# Designing a nanobody against a PBP domain-containing protein

The target is a PBP domain-containing protein from Halobacteriovorax.

Target sequence: MTFKVLLTFLILFTCHAIPAKDYLVVSNKNKDIQNIDKELVKDIYLGSKLFWKNGSRIQPVHLPIDDKGFDTFLSNVVEMDTNQFLAYWRRKLFSGRAHPPKQISRVQDILKFVEENPDSIAVLPKKPKIDDSSLIIIELD

Starting nanobody, numbered sequentially along its chain: QVQLQESGGGLVQAGGSLRLSCAASGSIDNGGIMGWYRQAPGKQREFVAISLGSVTDIAGSVKGRFTISRDNAKNTVYLQMNSLEPEDTAVYYCNVYGDGEQYWGQGTQVTVSA

Predicted structure:
Amino acid sequence: MTFKVLLTFLILFTCHAIPAKDYLVVSNKNKDIQNIDKELVKDIYLGSKLFWKNGSRIQPVHLPIDDKGFDTFLSNVVEMDTNQFLAYWRRKLFSGRAHPPKQISRVQDILKFVEENPDSIAVLPKKPKIDDSSLIIIELD
Amino acid sequence: QVQLQESGGGLVQAGGSLRLSCAASGSIDNGGIMGWYRQAPGKQREFVAISLGSVTDIAGSVKGRFTISRDNAKNTVYLQMNSLEPEDTAVYYCNVYGDGEQYWGQGTQVTVSA
């Protein structure tokens, strides 16, 4: 009687969701960009961080709230859906101390806004094509 | 400078319907936050409905009866009010936020009789 031991290799299939990357766009004149991470970006887009170190008011910018790339940014970085984000900002506006991020419909208009407004920061779901060295692109991990 | 003009208020019997309109003139850029608040006599102004693009939020007390919509080509926000109750009696204010500024209309009276 030969006892056959069937050794079953259990392959642990880890589902690695490839995270959608978010790209920040800032002016090369902005001196506060060296330590930007997801937590700081969340604080900026929720109005918990209002000022750069030099005292200038941060101007956060994004694509329209209906943009699916922005929806992904809200989910992964801000940890809200679009309805929660709108409701959060409705309540925050009554406090009078914070302003919702600015919506700009077109990527090219966002790039122009950041170039013209060194205190601004934009988030985009795709790496933009930039011919101009006045802008810096930061990939969020 | 943004100017807001509400219309569509009035007297209606309970169970009836009204449609409020708020037309914005001036430099409201696309993507402004637009909505409705109301104030009953002796009470604080309260939230009714708000929109940004196609995303909306609506107060629980009117959910299922009121619907917010907007026409971006006309810079106009609407509040469709169905199944009106006497408790809906208030002055309804249009509210718009754009480019760092908040604007309020002068209000339109809605009166719901029993």

All structures and binding effects here are computed predictions, not experimental measurements.

## CDR2 and its neighbouring loops

Round 1: is the binder weaker or stronger with D29G+I33R+V55P+G100R? Much weaker, by prediction. The variant has no reliable pose. In the starting binder, Val55 rests against the target's Ile65, Thr82, Asn83 and Leu86, and Ile33 grazes its Leu86, Leu93 and Pro100. Proline may distort CDR2, and arginine may suit that greasy patch poorly.

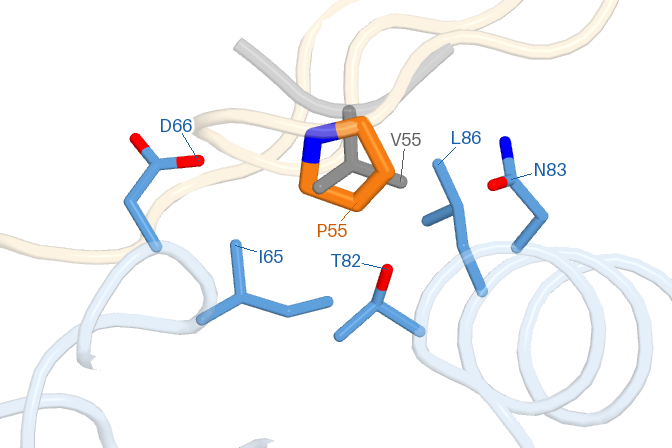
V55P laid onto the earlier pose near target Ile65, Asp66 and Leu86, with the old side chain gray, the new one orange and target residues blue. These views use one predicted model apiece and draw its polar contacts as dashes; the text goes by what most predictions agree on, which may be fewer bonds.

Round 2: is I33L+D57E+Y97L+D99K likely to hurt the interaction? Yes, the predicted harm is large. No dependable pose emerges. Binder Asp99 originally forms a salt bridge with target Lys102, so lysine could turn attraction into repulsion. The binder also gives up Tyr97, which lies against target Leu93 and Pro100 and hydrogen-bonds to His99.

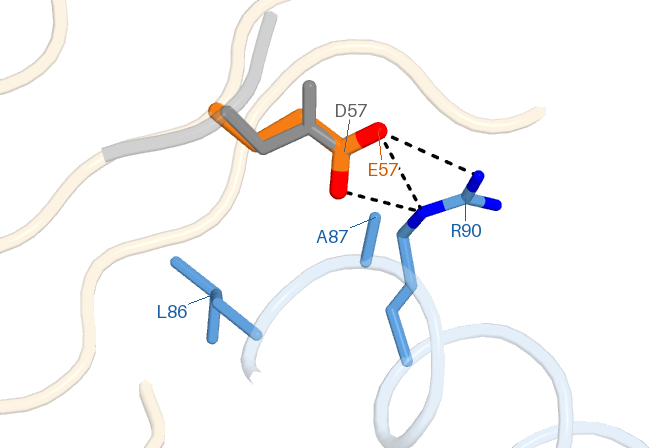
D57E near target Leu86, Ala87 and Arg90.

Round 3: is binding preserved, improved or reduced after G53S+I58L? Improved, in the prediction, so both edits carry forward. Binder Gly53 only brushes target Asp66, whereas serine hydrogen-bonds to Gln103. Binder position 58 makes no steady contact before or after. The new bond plausibly helps, although the binder loses its contacts with target Asn83 and neither edit is tried alone.

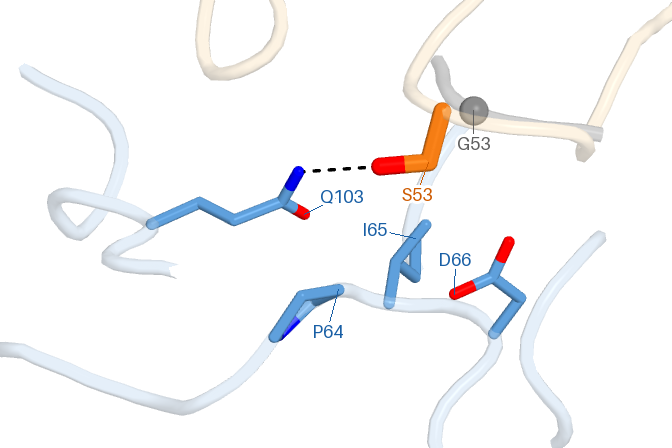
G53S near target Pro64, Ile65, Asp66 and Gln103.

Round 4: if the best design so far acquires N30P+I50L+L52W+V55R, which way does binding move? Sharply downward, by prediction. Binder Trp52 reaches target Phe85, Trp89 and Pro100 but leaves Gln103, while binder Arg55 trades Asp66 and Leu86 for Thr82 and a salt bridge to Asp71. Binder Ser54 loses its backbone hydrogen bond to target Asp66. The bulkier residues may unseat CDR2 despite their added contacts.

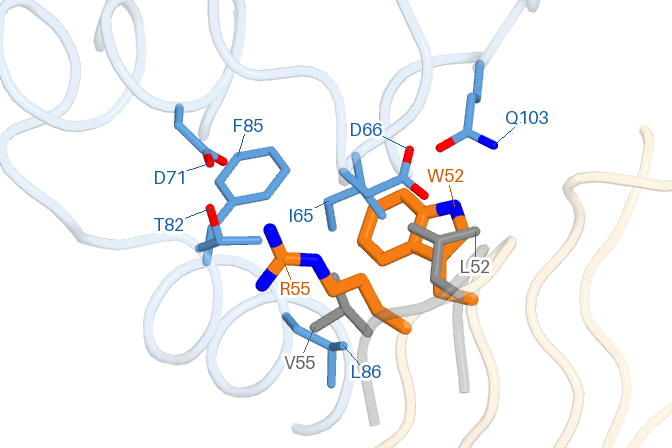
L52W+V55R near target Ile65, Asp66, Asp71, Phe85 and Leu86.

## CDR1 and the patch around target Leu93

Round 5: would ordering I33F+L52Q give a better binder? Yes, a better one is predicted, and both edits stay. Binder Ile33 meets only target Pro100, while phenylalanine spreads across Leu86, Trp89, Leu93 and Pro100. Binder Gln52 keeps target Ile65, gives up Leu86 and hydrogen-bonds to Gln103. A ring suits the hydrophobic patch and an amide suits its polar edge, so either edit may contribute.

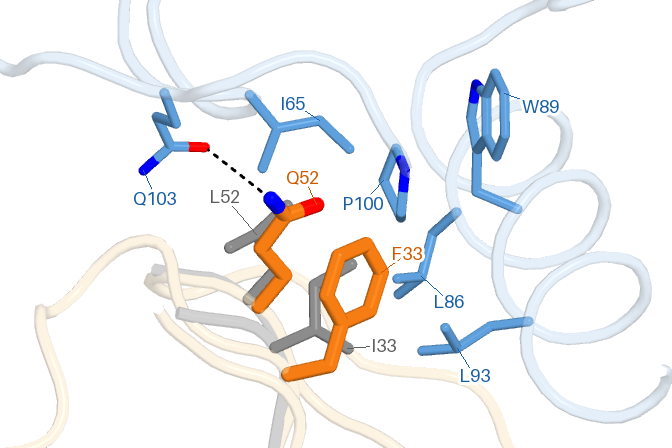
I33F+L52Q near target Ile65, Leu86, Trp89, Leu93, Pro100 and Gln103.

Round 6: how does F33R+G100R alter recognition of the target? Predicted recognition worsens greatly. The binder has no trustworthy pose. Its Phe33 ring gives way to a charge, and its Gly100, which skims target His99, becomes bulky. Both arginines also appear in round 1, so their effects cannot be separated.

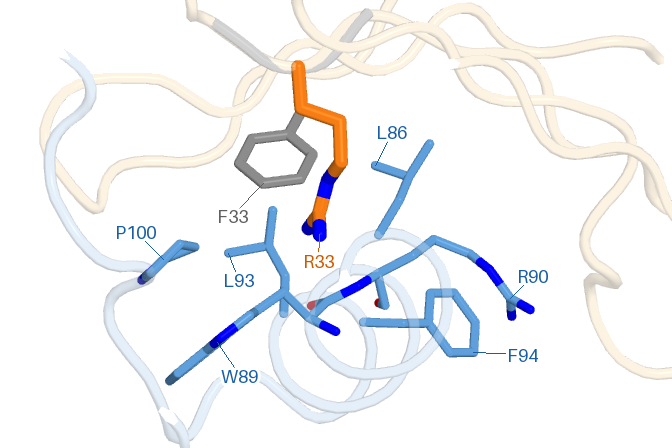
F33R laid onto the earlier pose near target Leu86, Trp89, Arg90, Leu93 and Pro100.

## The faces of CDR2 and CDR3

Round 7: is the binder weaker or stronger with S54G+Y97H? The prediction is far weaker. Binder Ser54 hydrogen-bonds to target Asp66 through both backbone and side chain, and glycine keeps neither bond. The smaller binder His97 holds target Leu93 but loses Pro100. Either loss could matter.

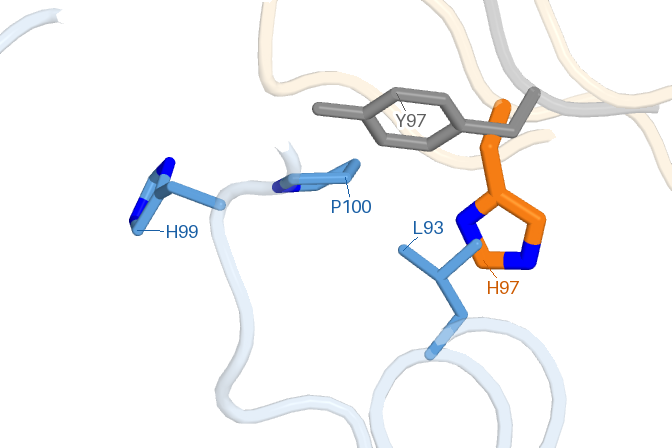
Y97H near target Leu93, His99 and Pro100.

Round 8: is I50P+Y97K likely to hurt the interaction? Yes, severely, according to the prediction. The binder adopts a different pose, with its Lys97 against target Phe51 and bonded to the backbone of target Gly55. Binder Ile50 had covered target Leu86 and Arg90, but proline only grazes target Lys53. Removing these nonpolar supports probably undermines the original fit.

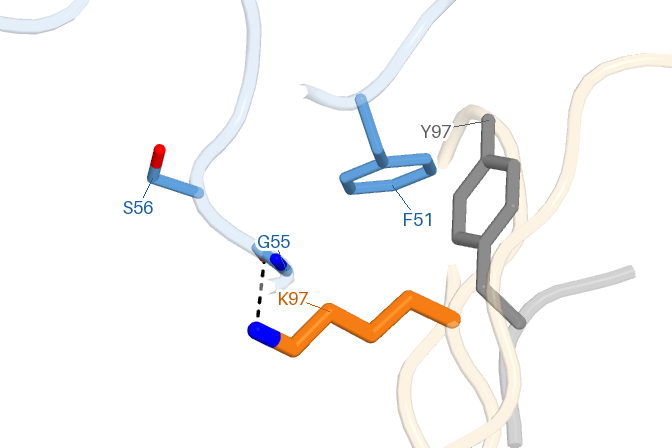
Y97K, with the old binder laid onto the new pose, near target Phe51, Gly55 and Ser56.

Round 9: is binding preserved, improved or reduced after I50N+G100E? Predicted binding is reduced. Binder Asn50 keeps target Arg90 but loses Leu86, a poor partner for a polar amide. Binder Glu100 gains a salt bridge to target Arg57, which apparently cannot offset the cost.

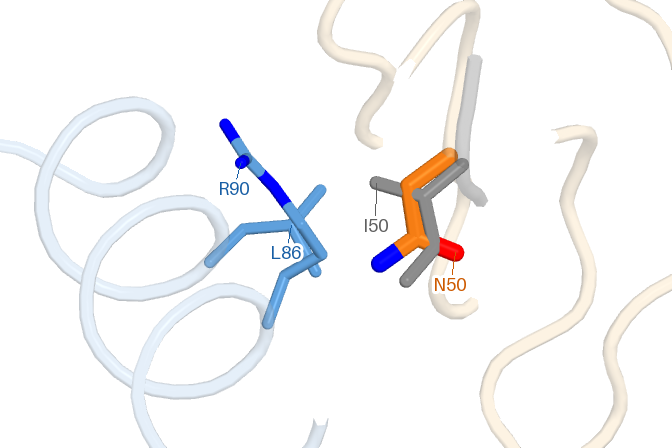
I50N near target Leu86 and Arg90.

## CDR1 and the contact with target Arg90

Round 10: if the best design so far acquires G31E+F33E+V55L+D57E, which way does binding move? Steeply downward, in the model. No convincing pose is found. Glutamate replaces binder Phe33 on the hydrophobic patch, where burying a charge would be costly. That is a likely cause, although the other edits may contribute.

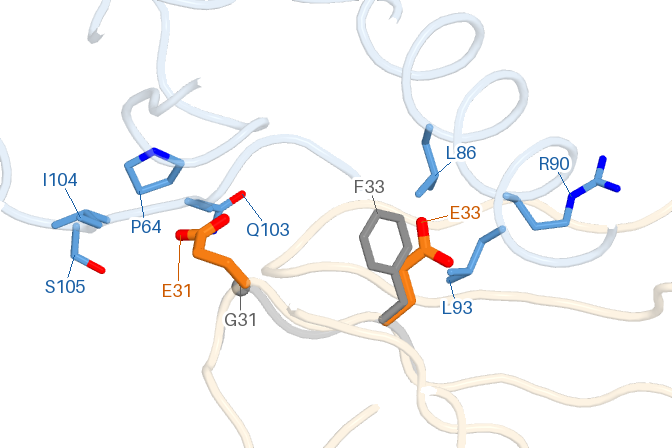
G31E+F33E laid onto the earlier pose near target Leu86, Arg90, Leu93 and Gln103.

Round 11: would ordering N30S+G32D+D57E+G98Q give a better binder? Yes, by prediction, and all four edits carry forward. Binder Asp57 by now only brushes the target. The longer glutamate rests against target Ala87 and restores the starting design's salt bridge with Arg90. Binder position 30 still only grazes target Gln103, and positions 32 and 98 make no steady contact.

Glu57 is the most visible explanation, but it is never tried alone. Its presence in rounds 2 and 10 shows that it does not guarantee a gain.

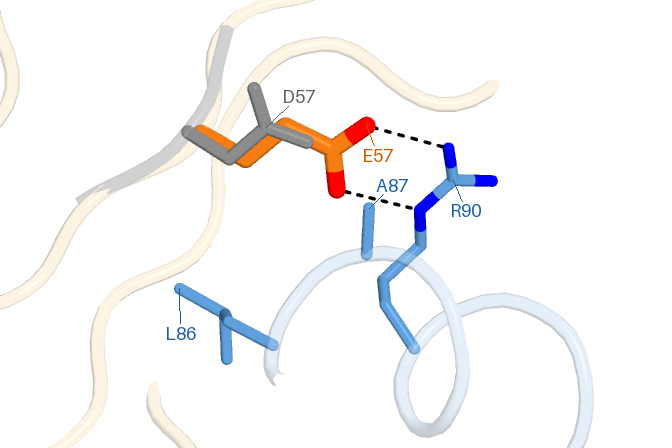
D57E near target Leu86, Ala87 and Arg90.

## The CDR2 tip and binder Tyr97

Round 12: how does T56H+Y97M alter recognition? It is predicted to become much worse. Binder His56, like threonine, hardly reaches the target. Binder Met97 keeps target Leu93 but loses Pro100, and the salt bridge from binder Asp99 to target Lys102 disappears. A flexible chain may support CDR3 less well than a ring.

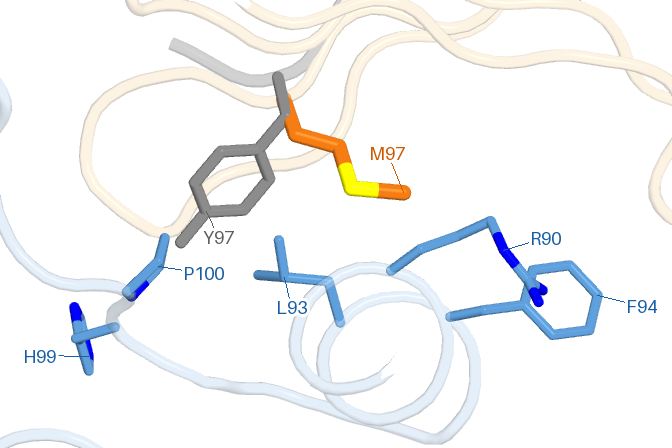
Y97M near target Leu93, His99 and Pro100.

Round 13: is the binder weaker or stronger with S53K+T56M? Its computed binding is far weaker. Binder Lys53 lies along target Pro64 and Ile65, without serine's hydrogen bond to Gln103. Binder Met56 remains peripheral. Position 53 may need a small polar side chain.

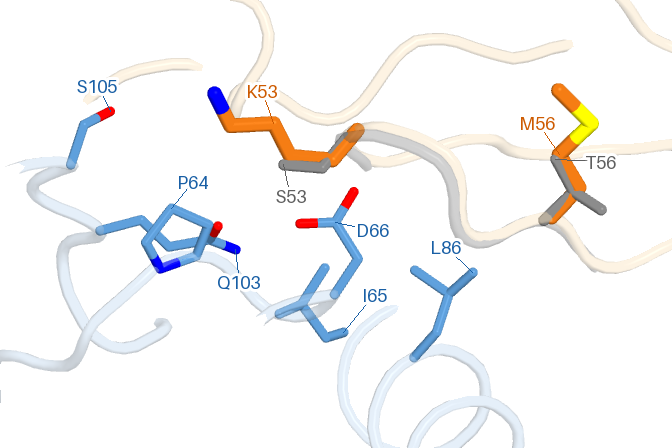
S53K+T56M near target Pro64, Ile65, Asp66, Leu86 and Gln103.

Round 14: is I50L+S53F likely to hurt the interaction? Yes, a large loss is expected. Binder Leu50 keeps isoleucine's partners. Binder Phe53 touches target Pro64, Ile65, Asp66 and Gln103, but its ring cannot replace serine's hydrogen bond. The bridge from binder Asp99 to target Lys102 also breaks, suggesting a shift that extends to CDR3.

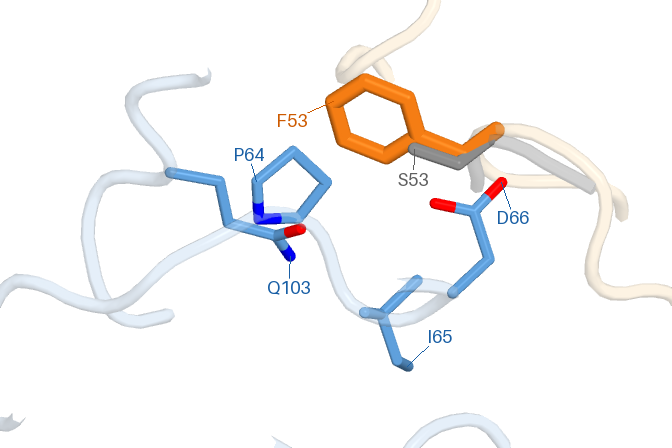
S53F near target Pro64, Ile65, Asp66 and Gln103.

Round 15: is binding preserved, improved or reduced after S53K+Y97F? Greatly reduced, by prediction. Binder Phe97 retains target Leu93 and Pro100, but binder Lys53 again lacks the bond to Gln103, and the bridge to target Lys102 is lost. Lysine is the likelier cause given round 13, though tyrosine's hydroxyl may also matter.

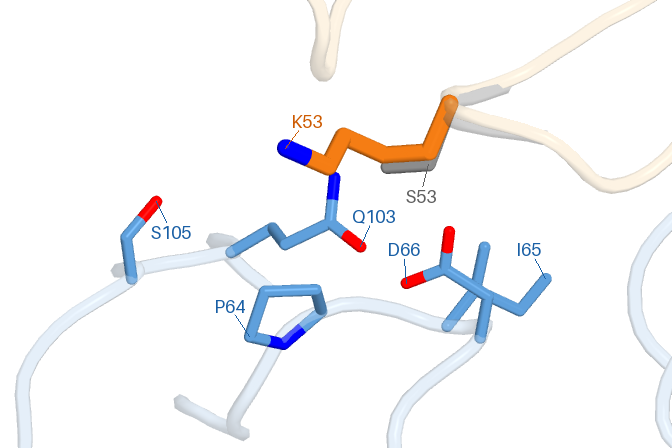
S53K near target Pro64, Ile65, Asp66 and Gln103.

Round 16: if the best design so far acquires F33Y+Y97I, which way does binding move? Far downward, the prediction says. Binder Tyr33 keeps phenylalanine's partners. Binder Ile97 loses target Pro100, and binder Gln102 leaves target Phe94. The missing ring at 97 may matter, but these modest contact changes do not fully explain so large a drop.

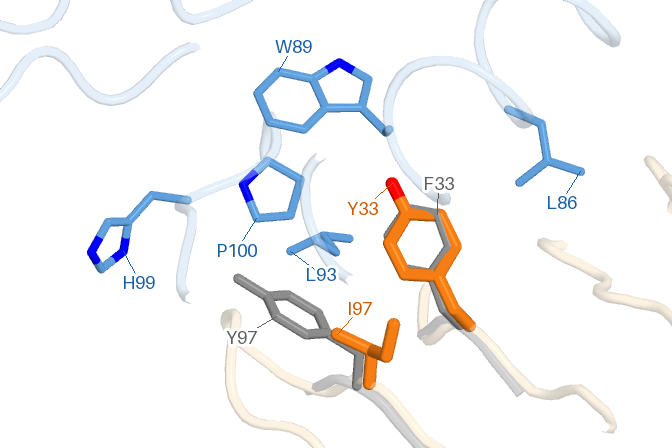
F33Y+Y97I near target Leu86, Trp89, Leu93 and Pro100.

## The whole interface

The best design overall comes from round 11 and is predicted to bind far better than the start, with a confidently modelled interface. It carries N30S+G32D+I33F+L52Q+G53S+D57E+I58L+G98Q.

Final sequence: QVQLQESGGGLVQAGGSLRLSCAASGSIDSGDFMGWYRQAPGKQREFVAISQSSVTELAGSVKGRFTISRDNAKNTVYLQMNSLEPEDTAVYYCNVYQDGEQYWGQGTQVTVSA

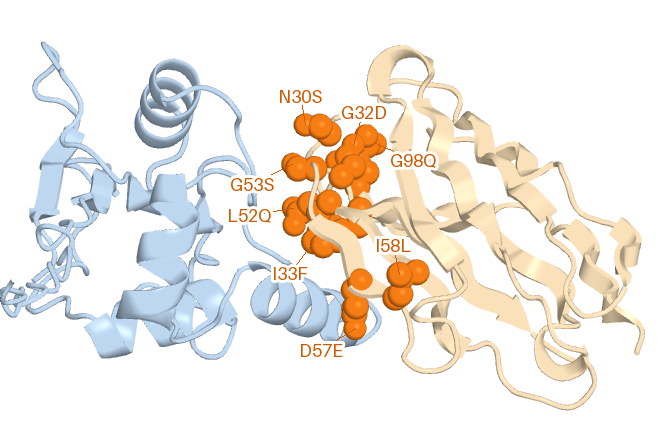
The final complex, with the target pale blue, the binder pale orange and side chains that differ from the start as orange spheres.

The predictions favor a hydrophobic centre. Binder Phe33 and Tyr97 cover target Leu93 and Pro100, while binder Phe33, Ile50 and Val55 meet Leu86. The binder's unedited framework adds Tyr37 and Trp104 against target Phe94, and Phe47 against Arg90.

Around that centre, they favor well-placed polar groups. Binder Gln52 and Ser53 bond to target Gln103, and binder Ser54 to Asp66. The binder's acidic Glu57 and Asp99 pair with target Arg90 and Lys102, respectively.

They disfavor charge at binder position 33, bulk at 53, glycine at 54, and replacing Ile50, Val55 or Tyr97. Every round combines edits, so these preferences remain inferences. Across the rounds, extra contacts appear to be worth little when they displace the hydrogen bonds anchoring CDR2.